Interviewer: How does a minibinder grip a mostly helical surface where lysine and arginine mingle with histidine, glutamate and tyrosine? That is the problem posed by this putative Crp/Fnr family transcriptional regulator from Pseudomonadota.

The target sequence is MDWQPLIESQPFLDYVPNELRQVTQYKNMAVGDSIFRIGDSVRNLFCVVKGEVQLIRHDKRGTKIILQRSRGGFFAEASLGSTAYHCDALAVETGILLCFPLAAFRTALDRNSPFRNVWIDQLAREVRKLRAQCERLSLNGAAERIIHYIESEGINDTVTLRQPRKSWASELGLSHESLYRTLKQLSNQGMLHTNGNKISLAPKEDEVPYRISSNDQTCDKPV

The starting binder, 92 residues long, is HLEASQEITEDGIVKAYANGEVIFEAPASEYDVTLERLSEDKVAFVIQNKNGDVAMFYIVQEGDEVVLIRVDENLNEIRLDSAGEIQAIVLN

Backbone model:
């Protein structure tokens, strides 16, 4: 398979050694494809090149709990030390998936320092994402959770939503009704702007440009 | 007590019901319908189209009557005269 288009999409793939590339499988994925299920034997590690994969668990009532959304980079890394996957992996967008045999992947990490360093950096980024989500869930208000999400998951205080609003509400730990009301309230107050699926925070300083931050006890410096 | 439900017909139509009466119907391929119980007598009724536009309503039991309330862009709660107004708001 030609790796150049894959590397252009996911530049960290340039670090994958040739020996690992030769045993890596390319797969097209469609919405609803099951990549693995809880309890399946761990044989592969995966990279999402295009599209989105969700790592999911279900509670006893069948309620879907999203553990992770992968839109680029590796997943199933938490199963490296396990014999069975601990969650389901579901494609929620059409896309491209690379499947790495676990044994070959471990060998590549052992023998290739640049690849190992990229892997460590990838894991560190996932830890920071999880910490941001933990912090967001400790917030008391719906507005605070929405703003925190845009700040932590966005680029230049902007996100483009690719999921339905009820799925986003679930990710924020909000009811669909609470999400609707809170977004409208924030928009009406000028604190955010929407353009289709794009949501941007308004610049805070534009509200009081000449009343400078002599009072720095605003939301930028909480006590 | 207020009973609110939805189904998708064999023809691919999502239908929403309040106490057995149809209050909304549309192609299920184009609209996502959510019923979210808020209390014994109140259900949030949320409709999203493919473009990401969202409309929210309440279904409220007041005595023997079902009352439909639109929650507009400014969060005003507007009592509707009939379920046909839901169709007009969402499909237009």
């Amino acid at each position: 398979m030609d790796w150049q288009p894959l590397i252009e999409s996911q530049p960290f793939l340039d670090y994958v050694p040739n020996e690992l590339r030769q045993v890596t499988q390319y797969k097209n994925m469609a919405v609803g494809d099951s990549i693995f299920r809880i309890g399946d034997s761990v044989r592969n590690l995966f990279c999402v090149v295009k599209g989105e994969v969700q790592l999911i668990r279900h509670d006893k009532r069948g309620t879907k709990i999203i553990l992770q959304r992968s839109r680029g980079g590796f997943f199933a890394e938490a199963s490296l030390g396990s014999t069975a996957y601990h969650c389901d992996a579901l494609a929620v967008e059409t896309g491209i998936l690379l499947c790495f045999p676990l044994a070959a992947f471990r060998t590549a990490l052992d023998r290739n320092s640049p690849f190992r360093n990229v892997w460590i950096d990838q894991l560190a980024r996932e830890v920071r994402k999880l910490r941001a989500q933990c912090e967001r869930l400790s917030l008391n208000g719906a507005a605070e959770r929405i703003i925190h999400y845009i700040e932590s998951e966005g680029i230049n205080d902007t996100v483009t939503l690719r999921q339905p609003r009820k799925s986003w509400a679930s990710e924020l730990g909000l009811s669909h009704e609470s999400l609707y009301r809170t977004l409208k309230q924030l928009s009406n107050q000028g604190m955010l702007h929407t353009n289709g699926n794009k949501i941007s925070l308004a610049p805070k300083e534009d509200e009081v440009p000449y009343r400078i931050s002599s009072n720095d006890q605003t939301c930028d410096k909480p006590v | 007590h207020l009973e609110a439900s939805q189904e998708i017909t064999e023809d691919g139509i999502v239908k929403a019901y309040a106490n057995g009466e149809v209050i909304f119907e549309a192609p299920a391929s184009e609209y996502d319908v959510t019923l979210e119980r808020l209390s014994e007598d109140k259900v949030a009724f949320v409709i999203q189209n493919k473009n990401g536009d969202v409309a929210m309503f309440y279904i409220v039991q007041e005595g023997d009557e079902v009352v439909l309330i639109r929650v507009d862009e400014n969060l005003n709660e507007i009592r509707l005269d009939s379920a046909g107004e839901i169709q007009a708001i969402v499909l237009n």

Designer: It lays a sheet of strands across the site. Every structure and binding outcome here is a computed prediction, with nothing measured in an assay.

Interviewer: Binder E36, on strand 4, rests against target S175 and H176 and hydrogen-bonds to the backbone of H176 and E177. How would you characterise E36Q?

Designer: Predicted binding is badly impaired, so E36 stays. The variant has no reliable placement on the target. A carboxylate probably suits those backbone NH groups near the start of a helix much better than a neutral amide does.

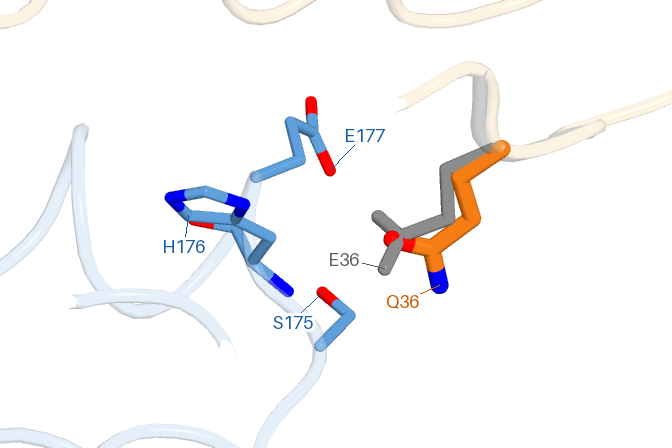
E36Q laid onto the earlier pose by target S175, H176 and E177, with the old side chain gray, the new one orange and target residues blue. In every panel, a dashed line is a polar contact in that particular model; the description keeps to bonds found in a majority of the models.

Interviewer: Binder Y58 lies against target E177 and hydrogen-bonds to it and R181, while binder D72 grazes target Y180. Is Y58H/D72I predicted to be stronger, weaker or unchanged?

Designer: Much weaker, and neither substitution is kept. No trustworthy pose emerges. Histidine may be too short to bridge E177 and R181, but the two changes cannot be separated here.

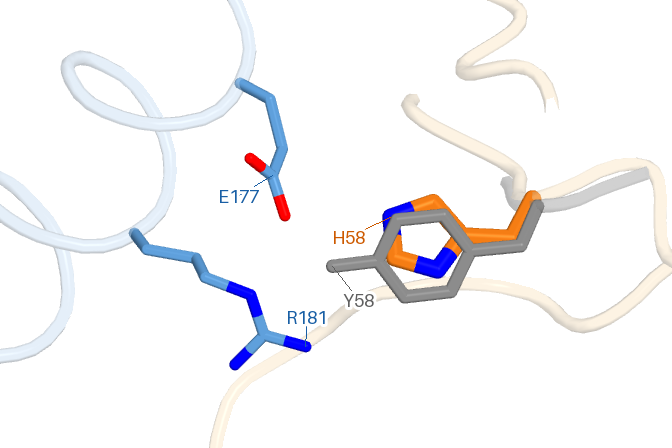
Y58H laid onto the earlier pose, with target E177 and R181.

Interviewer: Binder T34, on strand 4, only brushes target K166 and H176. With T34D, does predicted binding drop?

Designer: No, it climbs sharply, and this becomes the working design. D34 sits against both residues, forming a salt bridge with K166 and a hydrogen bond to H176. The short acid seems to supply the charge and acceptor that this pair favors.

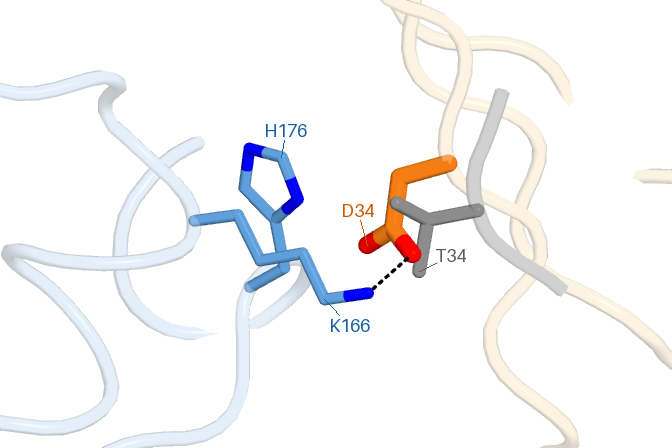
T34D with target K166 and H176.

Interviewer: Return to binder E36 and its bonds to the target backbone at H176 and E177. If we swap in E36A, does the modelled hold differ?

Designer: Yes, it loses much of its hold, so we keep glutamate. Again the pose is uncertain. Alanine cannot make those side-chain hydrogen bonds, and together with the glutamine result this suggests that the carboxylate itself anchors the binder.

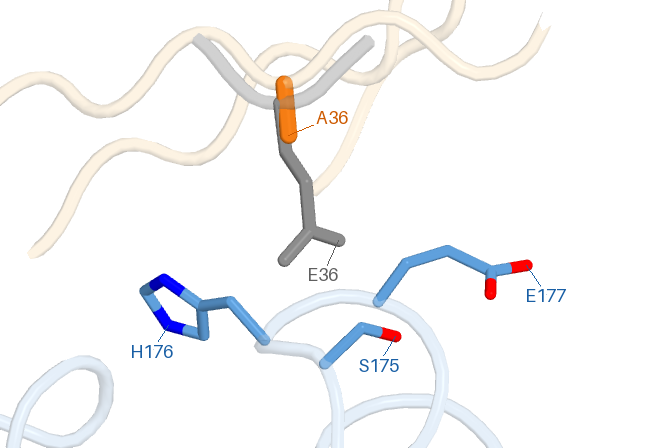
E36A with target S175, H176 and E177.

Interviewer: Binder V46 touches target H176. Binder E73, in a loop, forms a salt bridge with target K184 and a backbone hydrogen bond to N188. Does V46I/E73D enhance predicted affinity over the working design?

Designer: Yes, and both substitutions are carried forward. I46 and D73 keep the same partners, so the contacts do not explain the gain. Isoleucine might fill space better, or aspartate might be less floppy, but neither can claim the credit alone.

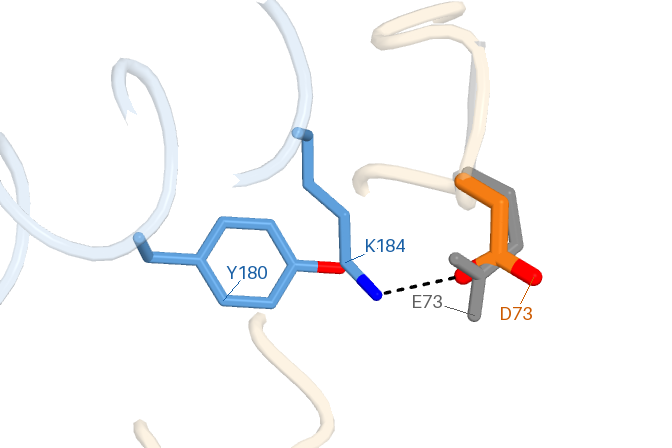
E73D with target Y180 and K184.

Interviewer: Binder Q6, on strand 1, has no lasting contact with the target. What is the outcome for Q6L?

Designer: Predicted binding is essentially unchanged, and Q6 stays. Leucine does not engage the target either, which probably explains the indifference. Elsewhere, binder D32 picks up a contact with target P164, to no evident benefit.

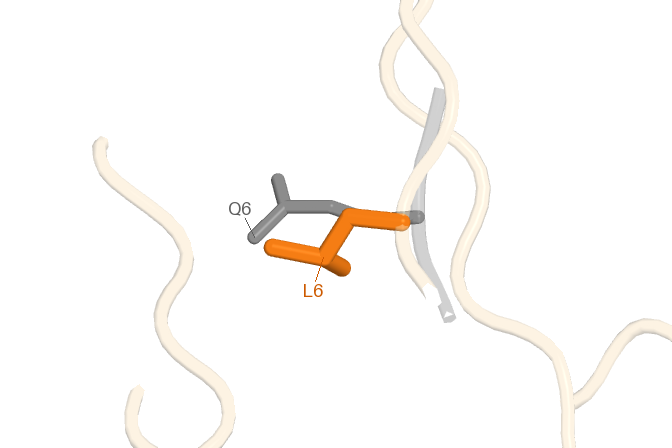
Q6L, with no target residue close enough to be drawn.

Interviewer: Binder K50, in a loop, just skims target N197. Where does K50N fall: stronger, weaker or no change?

Designer: No real change is predicted, so lysine remains. Asparagine makes the same glancing contact, suggesting that this side chain contributes little.

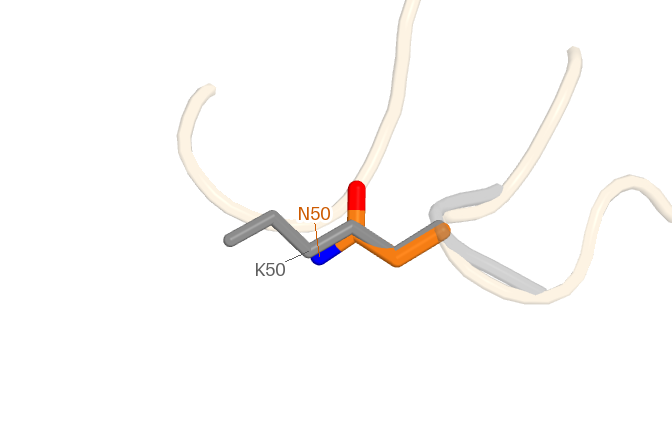
K50N, with no target residue near enough to be shown.

Interviewer: Binder D73 pairs with target K184 and bonds through its backbone to N188. Does D73F lower predicted binding?

Designer: Yes, steeply, and it is set aside. The backbone bond to N188 survives, but the salt bridge disappears. A phenyl ring offers the lysine no hydrogen-bond acceptor, which is the likely cost.

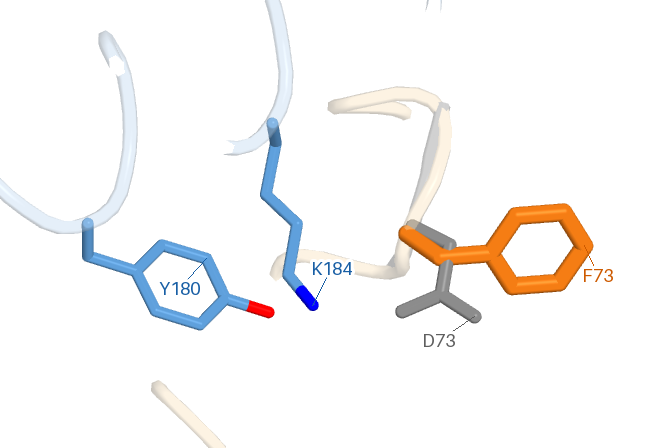
D73F with target Y180 and K184.

Interviewer: Next to D73, with its links to K184 and N188, binder N74 lightly touches target N188. Would D73W/N74Q hold on any differently?

Designer: Yes, its predicted hold is weaker, so neither is adopted. W73 keeps the backbone bond and loses the salt bridge, while Q74 stays marginal. That resembles the phenylalanine result, though the loss is smaller and I cannot assign it to tryptophan alone.

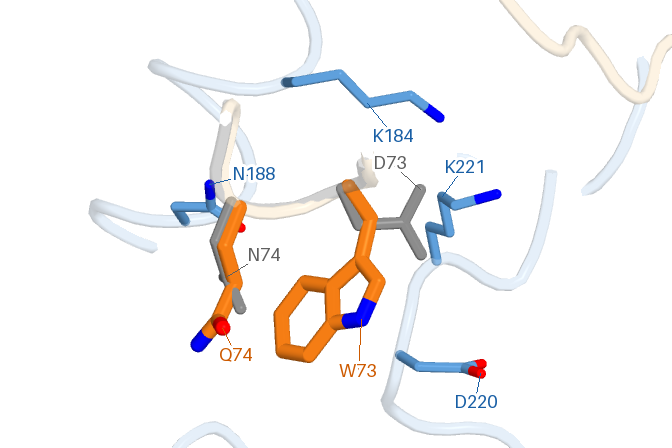
D73W/N74Q, the old binder laid onto the new pose, with target K184, N188, D220 and K221.

Interviewer: Binder Y58, on strand 6, hydrogen-bonds to target E177 and R181. Does Y58F show enhanced computed affinity?

Designer: No, it is greatly diminished, and tyrosine stays. Phenylalanine makes only faint contact with either residue. Since only the hydroxyl is removed, its bridge between the target's acid and base appears essential. That also fits the earlier design containing histidine here.

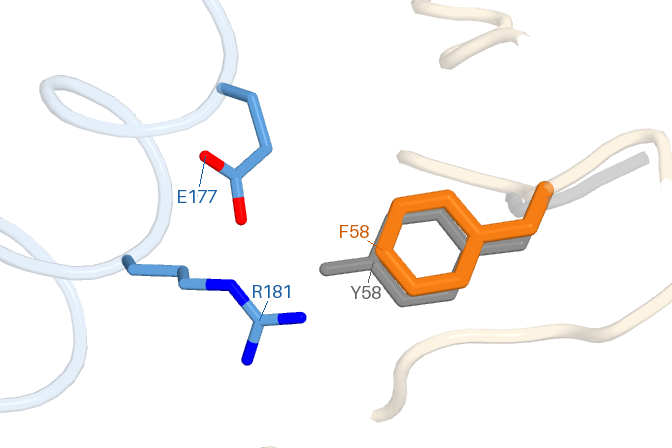
Y58F with target E177 and R181.

Interviewer: Binder N74 has only that light contact with target N188. How do you characterise N74D?

Designer: Predicted binding is about the same, and we retain N74. Aspartate also just grazes N188. An added negative charge seems to earn nothing without a partner to engage.

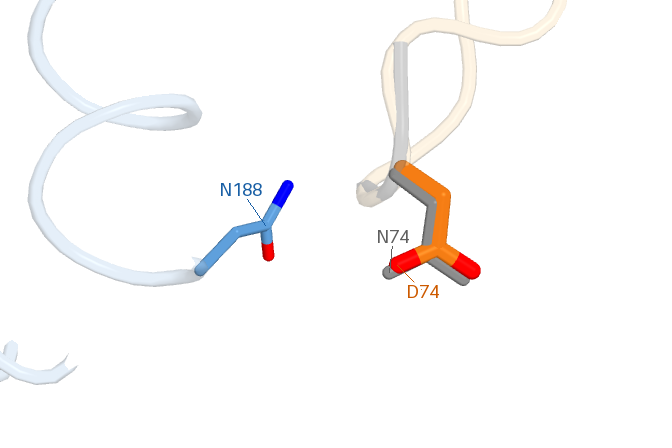
N74D with target N188.

Interviewer: Binder D34 has a salt bridge with target K166 and a hydrogen bond to H176. Sort D34Y for me: stronger, weaker or no change?

Designer: A weaker binder by prediction, so D34 stays. Tyrosine still leans on both residues but makes neither polar bond. With threonine also inferior to aspartate, the acid's bonds seem to matter more than simply filling the space.

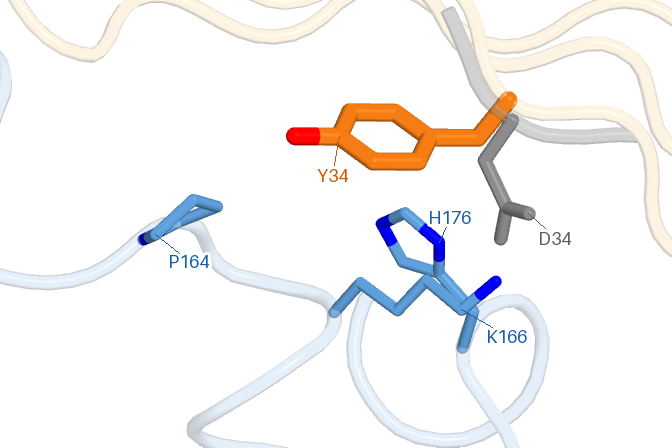
D34Y with target P164, K166 and H176.

Interviewer: Binder M56, on strand 6, nestles against target E177 and Y180. Does modelled binding fall with M56F?

Designer: Yes, it falls a long way, and methionine is kept. F56 touches the same pair, but binder A44 loses contact with E177, and binder V71 no longer packs against Y180. Binder E36 also ends up close to the like-charged E177. The rigid ring probably disturbs a fit that flexible methionine accommodates.

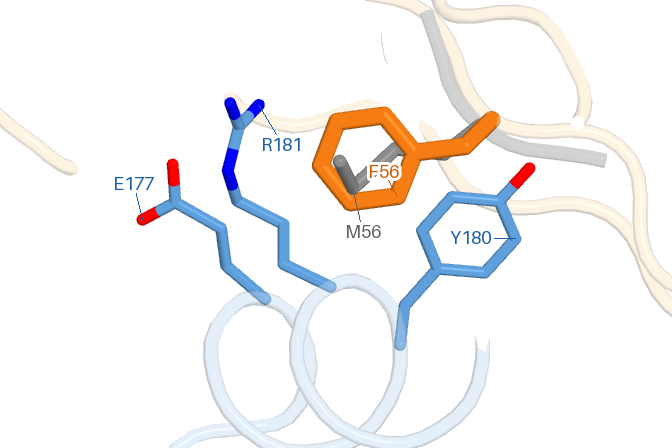
M56F with target E177, Y180 and R181.

Interviewer: Binder Q48, on strand 5, lies along target R165 and hydrogen-bonds to its backbone. Does swapping in Q48E alter the hold?

Designer: Yes, it is predicted to hold on better, and E48 joins the working design. It keeps the backbone bond, adds a salt bridge with R165 and touches P164. Nearby, binder K50 and G52 gain backbone hydrogen bonds to target N197 and R165 respectively, while binder N51 loses its own to N197. Adding charge without changing shape plausibly drives the gain, though the loop's new bonds may help.

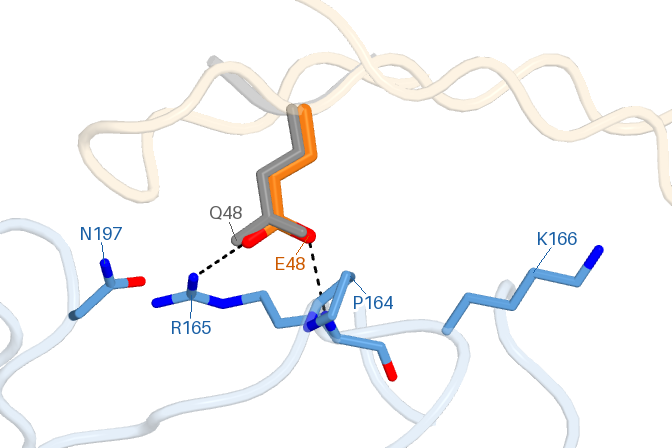
Q48E with target P164, R165, K166 and N197.

Interviewer: Binder D73 still has its salt bridge with target K184 and backbone bond to N188. Is affinity expected to rise with D73N?

Designer: No, it is comparable, and D73 remains. Asparagine hydrogen-bonds to K184 and preserves the N188 bond. Set beside the aromatic variants, this suggests that a polar partner for K184 matters more than a full charge.

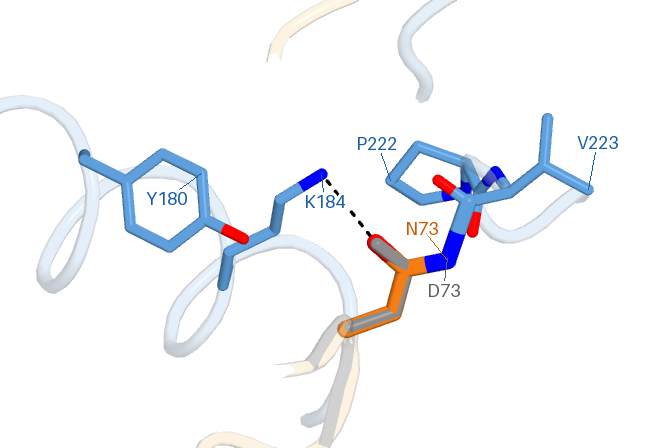
D73N with target Y180, K184, P222 and V223.

Interviewer: Which design comes out best overall?

Designer: T34D/V46I/Q48E/E73D, which has a confidently modelled interface and is predicted to bind far better than the start.

Its sequence is HLEASQEITEDGIVKAYANGEVIFEAPASEYDVDLERLSEDKVAFIIENKNGDVAMFYIVQEGDEVVLIRVDDNLNEIRLDSAGEIQAIVLN

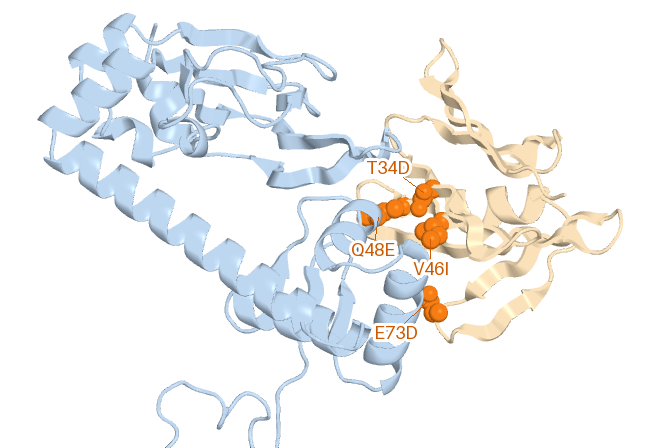
The whole final complex, with the target pale blue, the binder pale orange and side chains that differ from the start as orange spheres.

Interviewer: So what does this target want from a binder?

Designer: The predictions favor acids with specific partners: binder E36 at the target backbone of H176 and E177, D34 at K166 and H176, and E48 at R165. They favor tyrosine at binder position 58, bridging E177 and R181, and flexible methionine at 56 against E177 and Y180. Position 73 suits a small polar residue facing K184, either aspartate or asparagine. Isoleucine at 46 fits against H176, though its separate value is unknown.

They argue against removing the carboxylate at 36 or the hydroxyl at 58, and against aromatic rings at 34, 56 and 73. The substitutions at 6, 50 and 74, where side chains hardly meet the target, offer no predicted gain.